The target was the bacterial antirepressor AbbA: MELSETDERILLENILDVARLDEEVRGLLAHFQTASDEELAELKQQIKAIESLRAQYRANLDYFGKR

The starting antibody Fv, numbered sequentially along each chain, was: VH: QVQLVQSGAEVKKPGSSVKVSCKASGGFLKFSIVGWVRQAPGQGLEWVGSVRPISDTTNYARKFQGRVTITADKSSNIAYMELTSLRFEDTAVYYCARFPLYGADDDDRDDPDNKEVWGQGTTVTVSS VL: QSALTQPPSASGSPGQSVTISCTGTYNENFNFVFISWYQQHAGKVPKLMIFEAKRASSGVPDRFSGSKSGNTASLTVSGLQAEDEADYYCSSFRFARFNMVFGGGTKLTVL

Backbone model:
Amino acid sequence: MELSETDERILLENILDVARLDEEVRGLLAHFQTASDEELAELKQQIKAIESLRAQYRANLDYFGKR
Amino acid sequence: QVQLVQSGAEVKKPGSSVKVSCKASGGFLKFSIVGWVRQAPGQGLEWVGSVRPISDTTNYARKFQGRVTITADKSSNIAYMELTSLRFEDTAVYYCARFPLYGADDDDRDDPDNKEVWGQGTTVTVSS
Amino acid sequence: QSALTQPPSASGSPGQSVTISCTGTYNENFNFVFISWYQQHAGKVPKLMIFEAKRASSGVPDRFSGSKSGNTASLTVSGLQAEDEADYYCSSFRFARFNMVFGGGTKLTVL
Repeated sequence: MELSETDERILLENILDVARLDEEVRGLLAHFQTASDEELAELKQQIKAIESLRAQYRANLDYFGKR
Repeated sequence: QVQLVQSGAEVKKPGSSVKVSCKASGGFLKFSIVGWVRQAPGQGLEWVGSVRPISDTTNYARKFQGRVTITADKSSNIAYMELTSLRFEDTAVYYCARFPLYGADDDDRDDPDNKEVWGQGTTVTVSS
Repeated sequence: QSALTQPPSASGSPGQSVTISCTGTYNENFNFVFISWYQQHAGKVPKLMIFEAKRASSGVPDRFSGSKSGNTASLTVSGLQAEDEADYYCSSFRFARFNMVFGGGTKLTVL
């Protein structure tokens, strides 16, 4: 498949964004052992949200790469 | 419910700086994305930038890079926006807003932890 | 390059429907951002009405609806009422970078 320069930039930017989302999850997990009950609920909600967004980004990247 | 209360109105001279505070209650800013939006008189909404306190990550709109600093004090639950080298064109109402981390799950939109919340706004007037 | 284009104004009579568009530049792909619509009455704080083509909460009247496809999003206000007269802004939010861009706004007039 041949991509325009603009499409290549969008693809690269979104690959980098997936990596940023992975780092966010790792950062949130580091807070589990010290979190209060209130904070634990928020951490779980945010990990769920980030995992969902990451799946969405990966689906969009696959769409961009289809032949 | 999360509430955001901003500091009071400011009158500033050109070339000076302003620092606006945004204090949250009923929730944690450190797990949020705290953004700043301004609106000049009679004009539209304009993004200034954001901070994600837990990761110490900031993003500034290109127009403000070099003049804006956005910070958060996670222990006091207060975020700040400082704008330097003020110009007449910086006269605006400055809003802080708390953005939850959005997911694809529609059923969570009425959850208090997933609500977007805006402060009341802080008027900054730049005049000589 | 993330400018969002809205018509500067729109109008309709009570009971009719009005649709306001929001279009990204050539470089935008709305599949990688979250699209929102805000209502702002004069002198008031903006209120989130539509997030990703759905009402932001059960408190938003059913007559507000949205759509999103490609690099274009739309807000439709059906059953137009006088209190719907306000400024409406679309925005795009790239979550992974924590940044937002607003459209120029549309002044909706109820005739």

All structures and binding outcomes here were predicted by computer, not measured in an assay.

The first mutant changed heavy-chain aspartate 108 to serine and light-chain phenylalanine 32 to lysine, and it scored far below the starting design, which served as the initial reference. Asp108 had only grazed the target, whereas Phe32 had rested against AbbA's Ile10, Asn14, Asn60 and Phe64. The mutant could not be placed reliably, but putting a charge on that partly hydrophobic patch seemed the likelier problem.

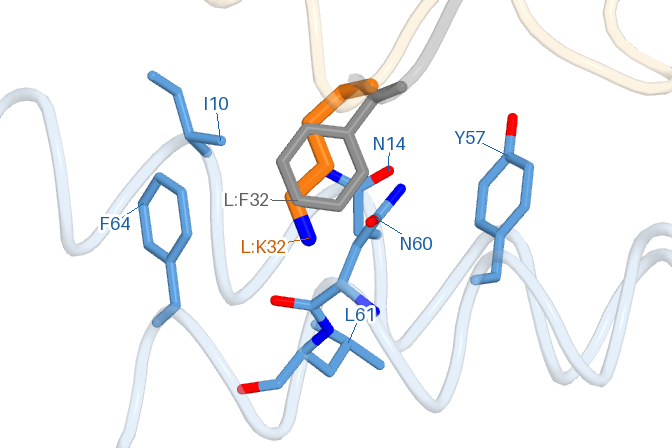
Light-chain phenylalanine 32 (gray) to lysine (orange), overlaid on the reference pose, with target residues including Ile10, Asn60 and Phe64 in blue. The close-ups each come from a single predicted structure, whose polar contacts are dashed; the discussion ignores those that don't recur across predictions.

Heavy-chain arginine 52 to asparagine and arginine 98 to tyrosine, with light-chain tyrosine 26 to tryptophan, gave a mutant predicted to bind far more weakly. The arginines had formed salt bridges with target Glu24 and Glu42, respectively, and Tyr26 had touched target Thr6. Losing both charge pairs may have mattered, though the new binding geometry was uncertain.

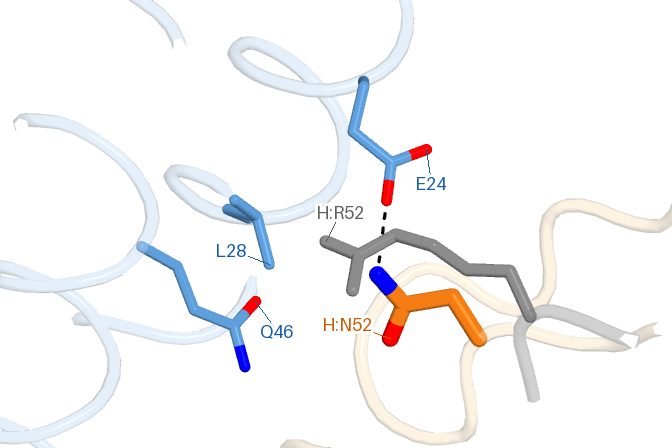
Heavy-chain arginine 52 to asparagine, near target Glu24, Leu28 and Gln46.

Combining heavy-chain arginine 52 to tyrosine with light-chain asparagine 31 to glutamine was inferior by the score. Asn31 had no consistent partner, while Arg52 had engaged target Glu24 and Gln46. Tyrosine could not supply the salt bridge, and no dependable structure showed what it did instead.

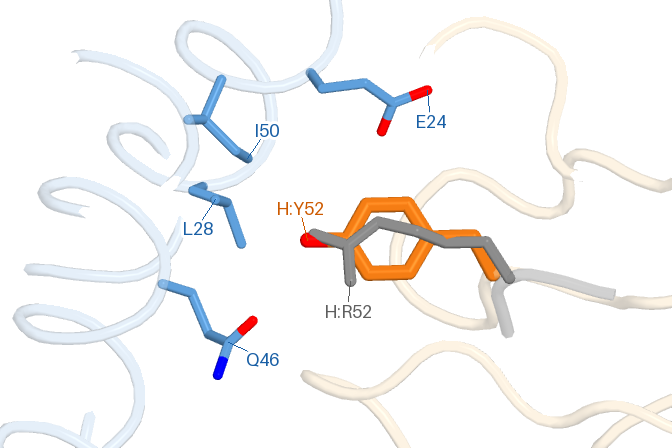
Heavy-chain arginine 52 to tyrosine, near target Glu24, Leu28, Gln46 and Ile50.

A mutant with heavy-chain phenylalanine 31 to leucine, leucine 101 to phenylalanine and tyrosine 102 to glutamine scored above the start and became the reference. Leu31 kept the contact with target Glu42 and the backbone hydrogen bond to Gln46, but gave up Glu39 and Leu43. Phe101 met target Gln46 and Ile50 as leucine had, and position 102 still only brushed target Ala49. The larger ring at 101 may have filled its space better, but the contacts did not clearly explain the gain.

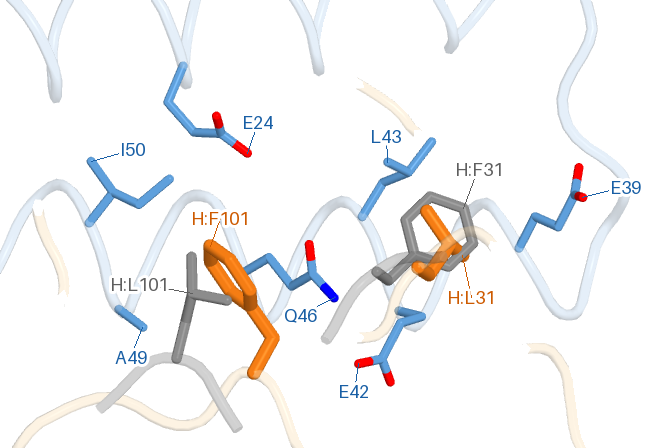
Heavy-chain phenylalanine 31 to leucine and leucine 101 to phenylalanine, with target Glu42, Leu43, Gln46 and Ile50.

Heavy-chain aspartate 105 to proline, plus light-chain phenylalanine 32 to histidine and phenylalanine 95 to arginine, was predicted to destabilize the complex greatly. Asp105 had made no lasting contact, but Phe32 had lain against a target patch including Tyr57, and Phe95 had covered AbbA's Leu21, Ile50 and Leu53. Polar replacements probably suited these surfaces poorly, although the mutant's placement was too uncertain to tell.

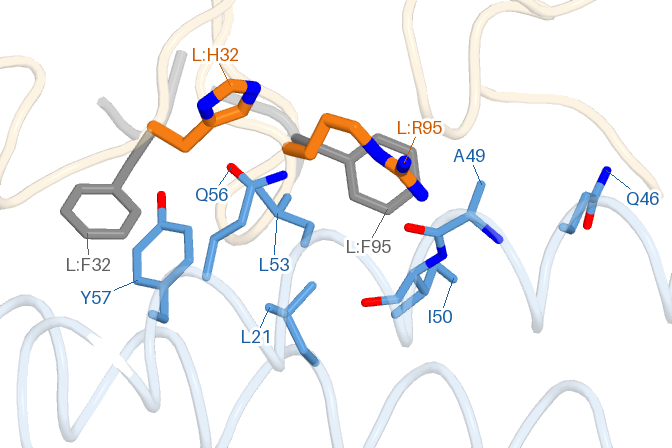
Light-chain phenylalanine 32 to histidine and phenylalanine 95 to arginine, with target Leu21, Ile50, Leu53 and Tyr57.

With heavy-chain arginine 52 to serine and light-chain phenylalanine 30 to leucine, the antibody was predicted to bind more tightly, and both mutations were kept. Ser52 hydrogen-bonded to target Glu24, replacing arginine's salt bridge there and dropping its bond to Gln46. Neither residue at light-chain position 30 held a steady contact. Elsewhere, heavy-chain Phe28 reached target Glu39 and heavy-chain Lys30 reached target His31, so the smaller serine may have let the loops settle differently.

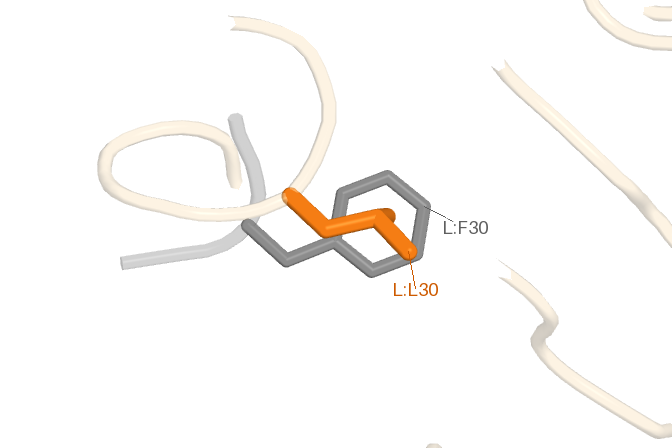
Light-chain phenylalanine 30 to leucine, with no target residue near enough to show.

Heavy-chain lysine 30 to glycine came with light-chain phenylalanine 32 to isoleucine and phenylalanine 98 to tyrosine. This mutant was superior by the score and became the reference. Tyr98 stayed against target Glu24 and added a hydrogen bond, which phenylalanine's side chain could not offer. Ile32 kept target Gln56 and Tyr57 while trading Asn60 for hydrophobic Leu53, and light-chain Leu30 gained a backbone hydrogen bond to that asparagine. Together these gains may have outweighed losing the lysine's links to target His31 and Glu39.

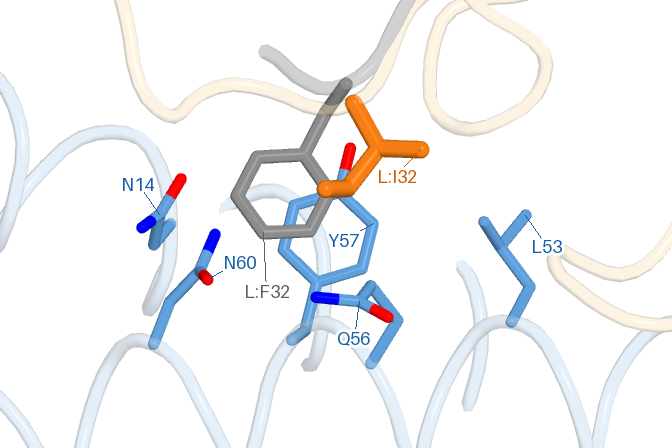
Light-chain phenylalanine 32 to isoleucine, beside target Leu53, Gln56, Tyr57 and Asn60.

Changing heavy-chain aspartate 105 to histidine and aspartate 113 to methionine, along with light-chain arginine 94 to glutamine, scored far below the new reference. Met113 traded aspartate's awkward proximity to target Glu42 for contacts with Gln45, Gln46 and Ala49, while His105 found no stable partner. Gln94 lost the salt bridges to target Glu13 and Asp17, a plausible cost, and the antibody shifted on the target.

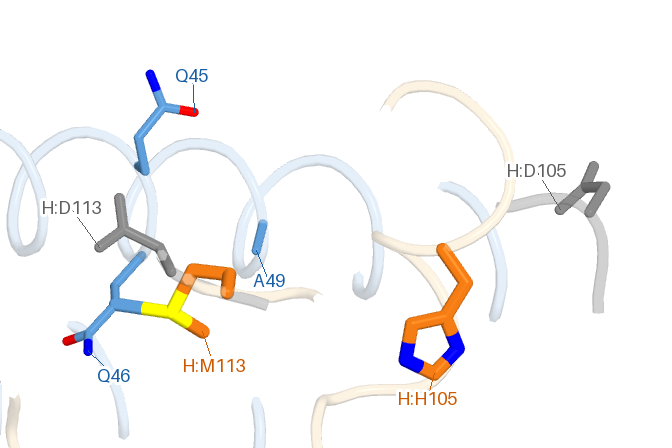
Heavy-chain aspartate 113 to methionine and aspartate 105 to histidine, near target Gln45, Gln46 and Ala49, with the reference overlaid on the mutant's pose.

Much weaker binding was predicted for heavy-chain isoleucine 54 to valine combined with light-chain tyrosine 26 to phenylalanine and alanine 96 to proline. The shorter valine no longer reached target His31, and position 26 stayed disengaged. Pro96 added contact with target Arg20, but its neighbor, light-chain Arg97, stopped nestling against target Asp17. Either the trimmed side chain or a stiffened loop could have been responsible.

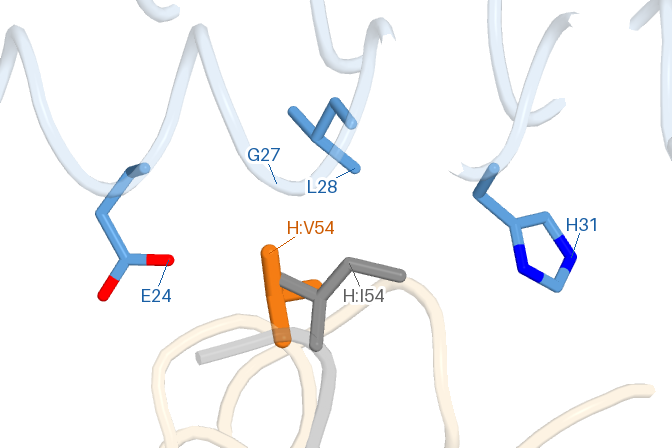
Heavy-chain isoleucine 54 to valine, beside target Glu24, Gly27, Leu28 and His31.

Heavy-chain glycine 30 to lysine, serine 52 to arginine and isoleucine 54 to valine together scored below the reference. Salt bridges to target Glu39 and Glu24 returned, yet Val54 touched only target His31, and heavy-chain Ser55 lost its hydrogen bond to Glu24. The restored charge pairs apparently did not compensate for the looser fit.

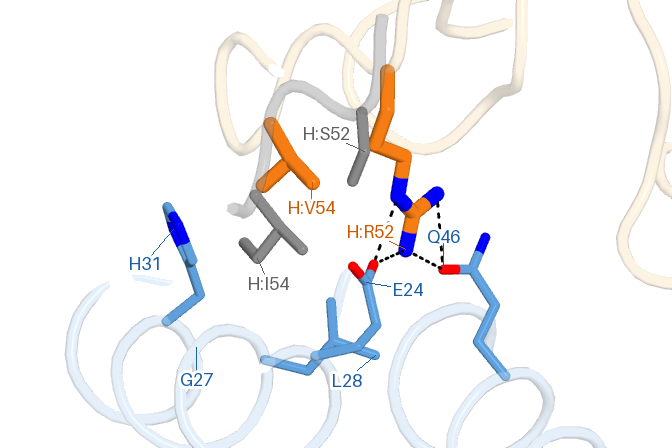
Heavy-chain isoleucine 54 to valine and serine 52 to arginine, with target Glu24, Leu28, His31 and Gln46.

The mutant carrying heavy-chain phenylalanine 28 to serine, with light-chain asparagine 31 to glycine and arginine 94 to aspartate, was far inferior by the score. Phe28 had stretched across target Glu38, Glu39 and Glu42, a surface serine scarcely reached. Asp94 removed the salt bridges to target Glu13 and Asp17 and reversed the charge that had complemented them. Position 31 was marginal before and after, making the other mutations likelier causes.

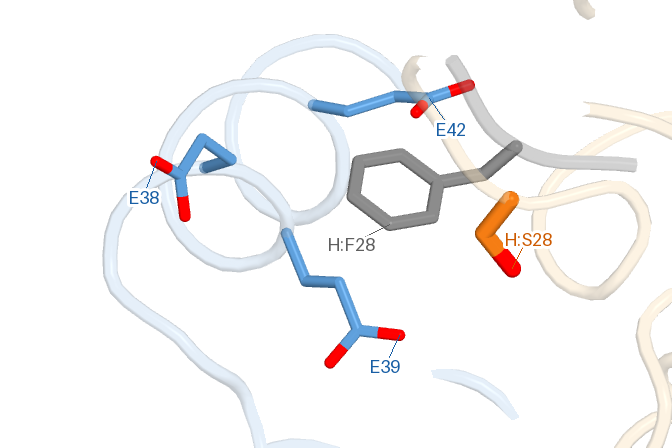
Heavy-chain phenylalanine 28 to serine, beside target Glu38, Glu39 and Glu42.

Heavy-chain leucine 31 to phenylalanine and aspartate 113 to histidine, joined by light-chain alanine 96 to proline, were predicted to destabilize the complex strongly. Both heavy-chain replacements touched more of the target. However, Pro96 left target Asp17 and Leu21 for Arg20, and light-chain Tyr98 lost its hold on target Glu24. Proline may have distorted this light-chain loop, though it was never tested alone.

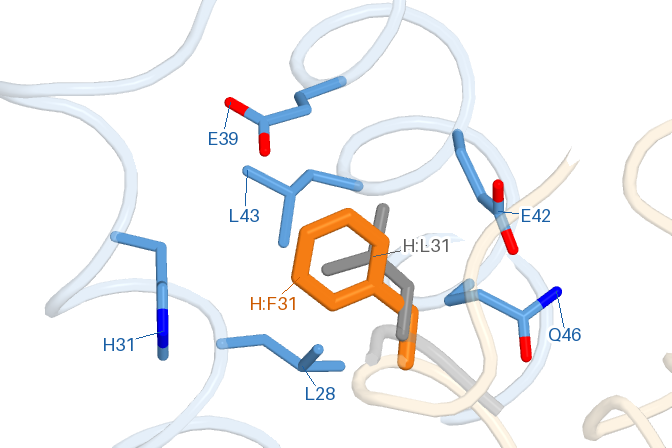
Heavy-chain leucine 31 to phenylalanine, among target Leu28, His31, Glu39, Glu42 and Leu43.

Pairing heavy-chain isoleucine 54 to valine with serine 55 to phenylalanine gave much weaker predicted binding. Val54 lost target Glu24 and His31, while Phe55 leaned on target Glu23 and Glu24 without serine's hydrogen bond. A nonpolar ring was probably a poor substitute for a hydroxyl beside those carboxylates.

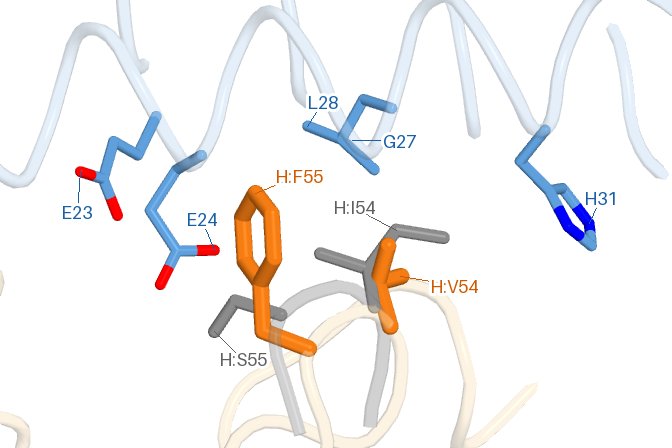
Heavy-chain isoleucine 54 to valine and serine 55 to phenylalanine, with target Glu23, Glu24, Leu28 and His31.

Heavy-chain serine 52 to arginine with light-chain glutamate 28 to glycine scored far below the reference. Light-chain position 28 had no regular contact in either form. Arg52 regained its bonds to target Glu24 and Gln46, but neighboring Ile54 came away from target Gly27 and Leu28, and heavy-chain Ser55 again lost its hydrogen bond. This suggested that arginine's bulk displaced the surrounding loop.

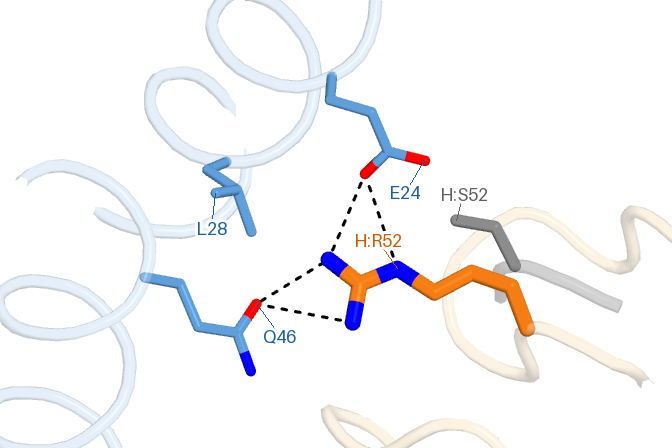
Heavy-chain serine 52 to arginine, near target Glu24, Leu28 and Gln46.

Mutating heavy-chain serine 52 to histidine and phenylalanine 101 to threonine, plus light-chain leucine 30 to tyrosine, was greatly inferior by the score. His52 touched target Glu24, but the hydrogen bonds from heavy-chain positions 52 and 55 disappeared. Thr101 kept target Ile50 and the backbone bond to Gln46 while losing close packing with Glu24 and Gln46. Tyr30's added contact with target Tyr63 apparently could not offset these losses.

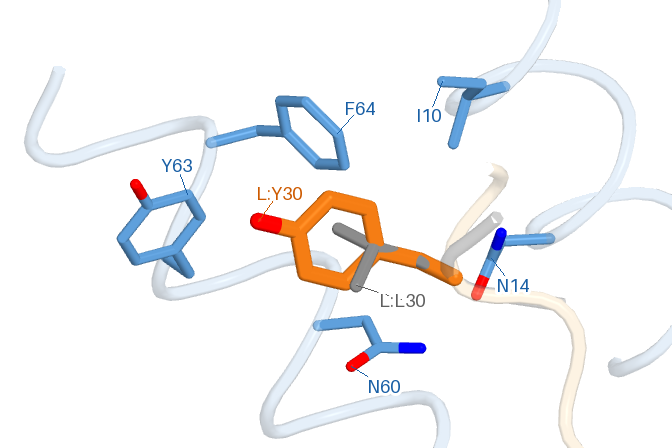
Light-chain leucine 30 to tyrosine, beside target Ile10, Asn60, Tyr63 and Phe64.

The best design was the seventh mutant, which scored far above the start and had a confidently predicted interface. It had accumulated heavy-chain Gly30, Leu31, Ser52, Phe101 and Gln102, and light-chain Leu30, Ile32 and Tyr98.

Its sequence was: VH: QVQLVQSGAEVKKPGSSVKVSCKASGGFLGLSIVGWVRQAPGQGLEWVGSVSPISDTTNYARKFQGRVTITADKSSNIAYMELTSLRFEDTAVYYCARFPFQGADDDDRDDPDNKEVWGQGTTVTVSS VL: QSALTQPPSASGSPGQSVTISCTGTYNENLNIVFISWYQQHAGKVPKLMIFEAKRASSGVPDRFSGSKSGNTASLTVSGLQAEDEADYYCSSFRFARYNMVFGGGTKLTVL

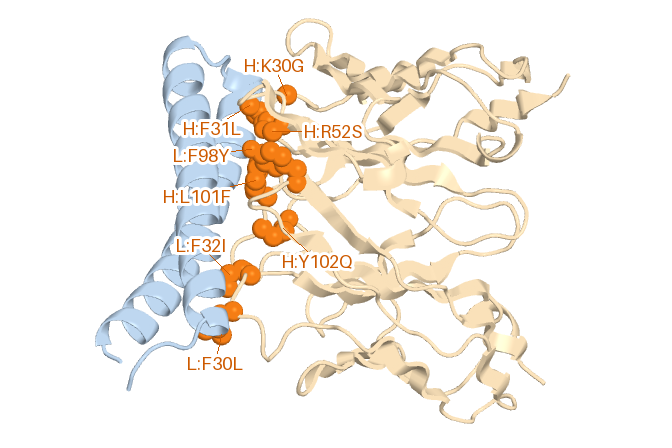
The final complex, with AbbA pale blue, the antibody pale orange and side chains that differ from the start as orange spheres.

Overall, the predictions favored hydroxyl groups around AbbA's Glu24, supplied by heavy-chain Ser52 and Ser55 and light-chain Tyr98. Other acidic sites were matched with positive charge: light-chain Arg94 at target Glu13 and Asp17, and heavy-chain Arg98 at target Glu42. Hydrophobic side chains provided the close fit, with heavy-chain Phe28 across target Glu38 and Glu39, heavy-chain Ile54 on target Leu28 and His31, heavy-chain Phe101 on target Ile50, and light-chain Ile32 on target Leu53 and Tyr57.

The predictions disfavored anything larger than serine at heavy-chain 52 or 55, smaller residues at heavy-chain 28, 54 or 101, polar replacements at light-chain 32 or 95, loss of positive charge at light-chain 94, and proline at light-chain 96. Because mutations always came in groups, each preference remained an inference. The recurring pattern was that an extra salt bridge or a larger side chain did not pay off when nearby loops lost their fit.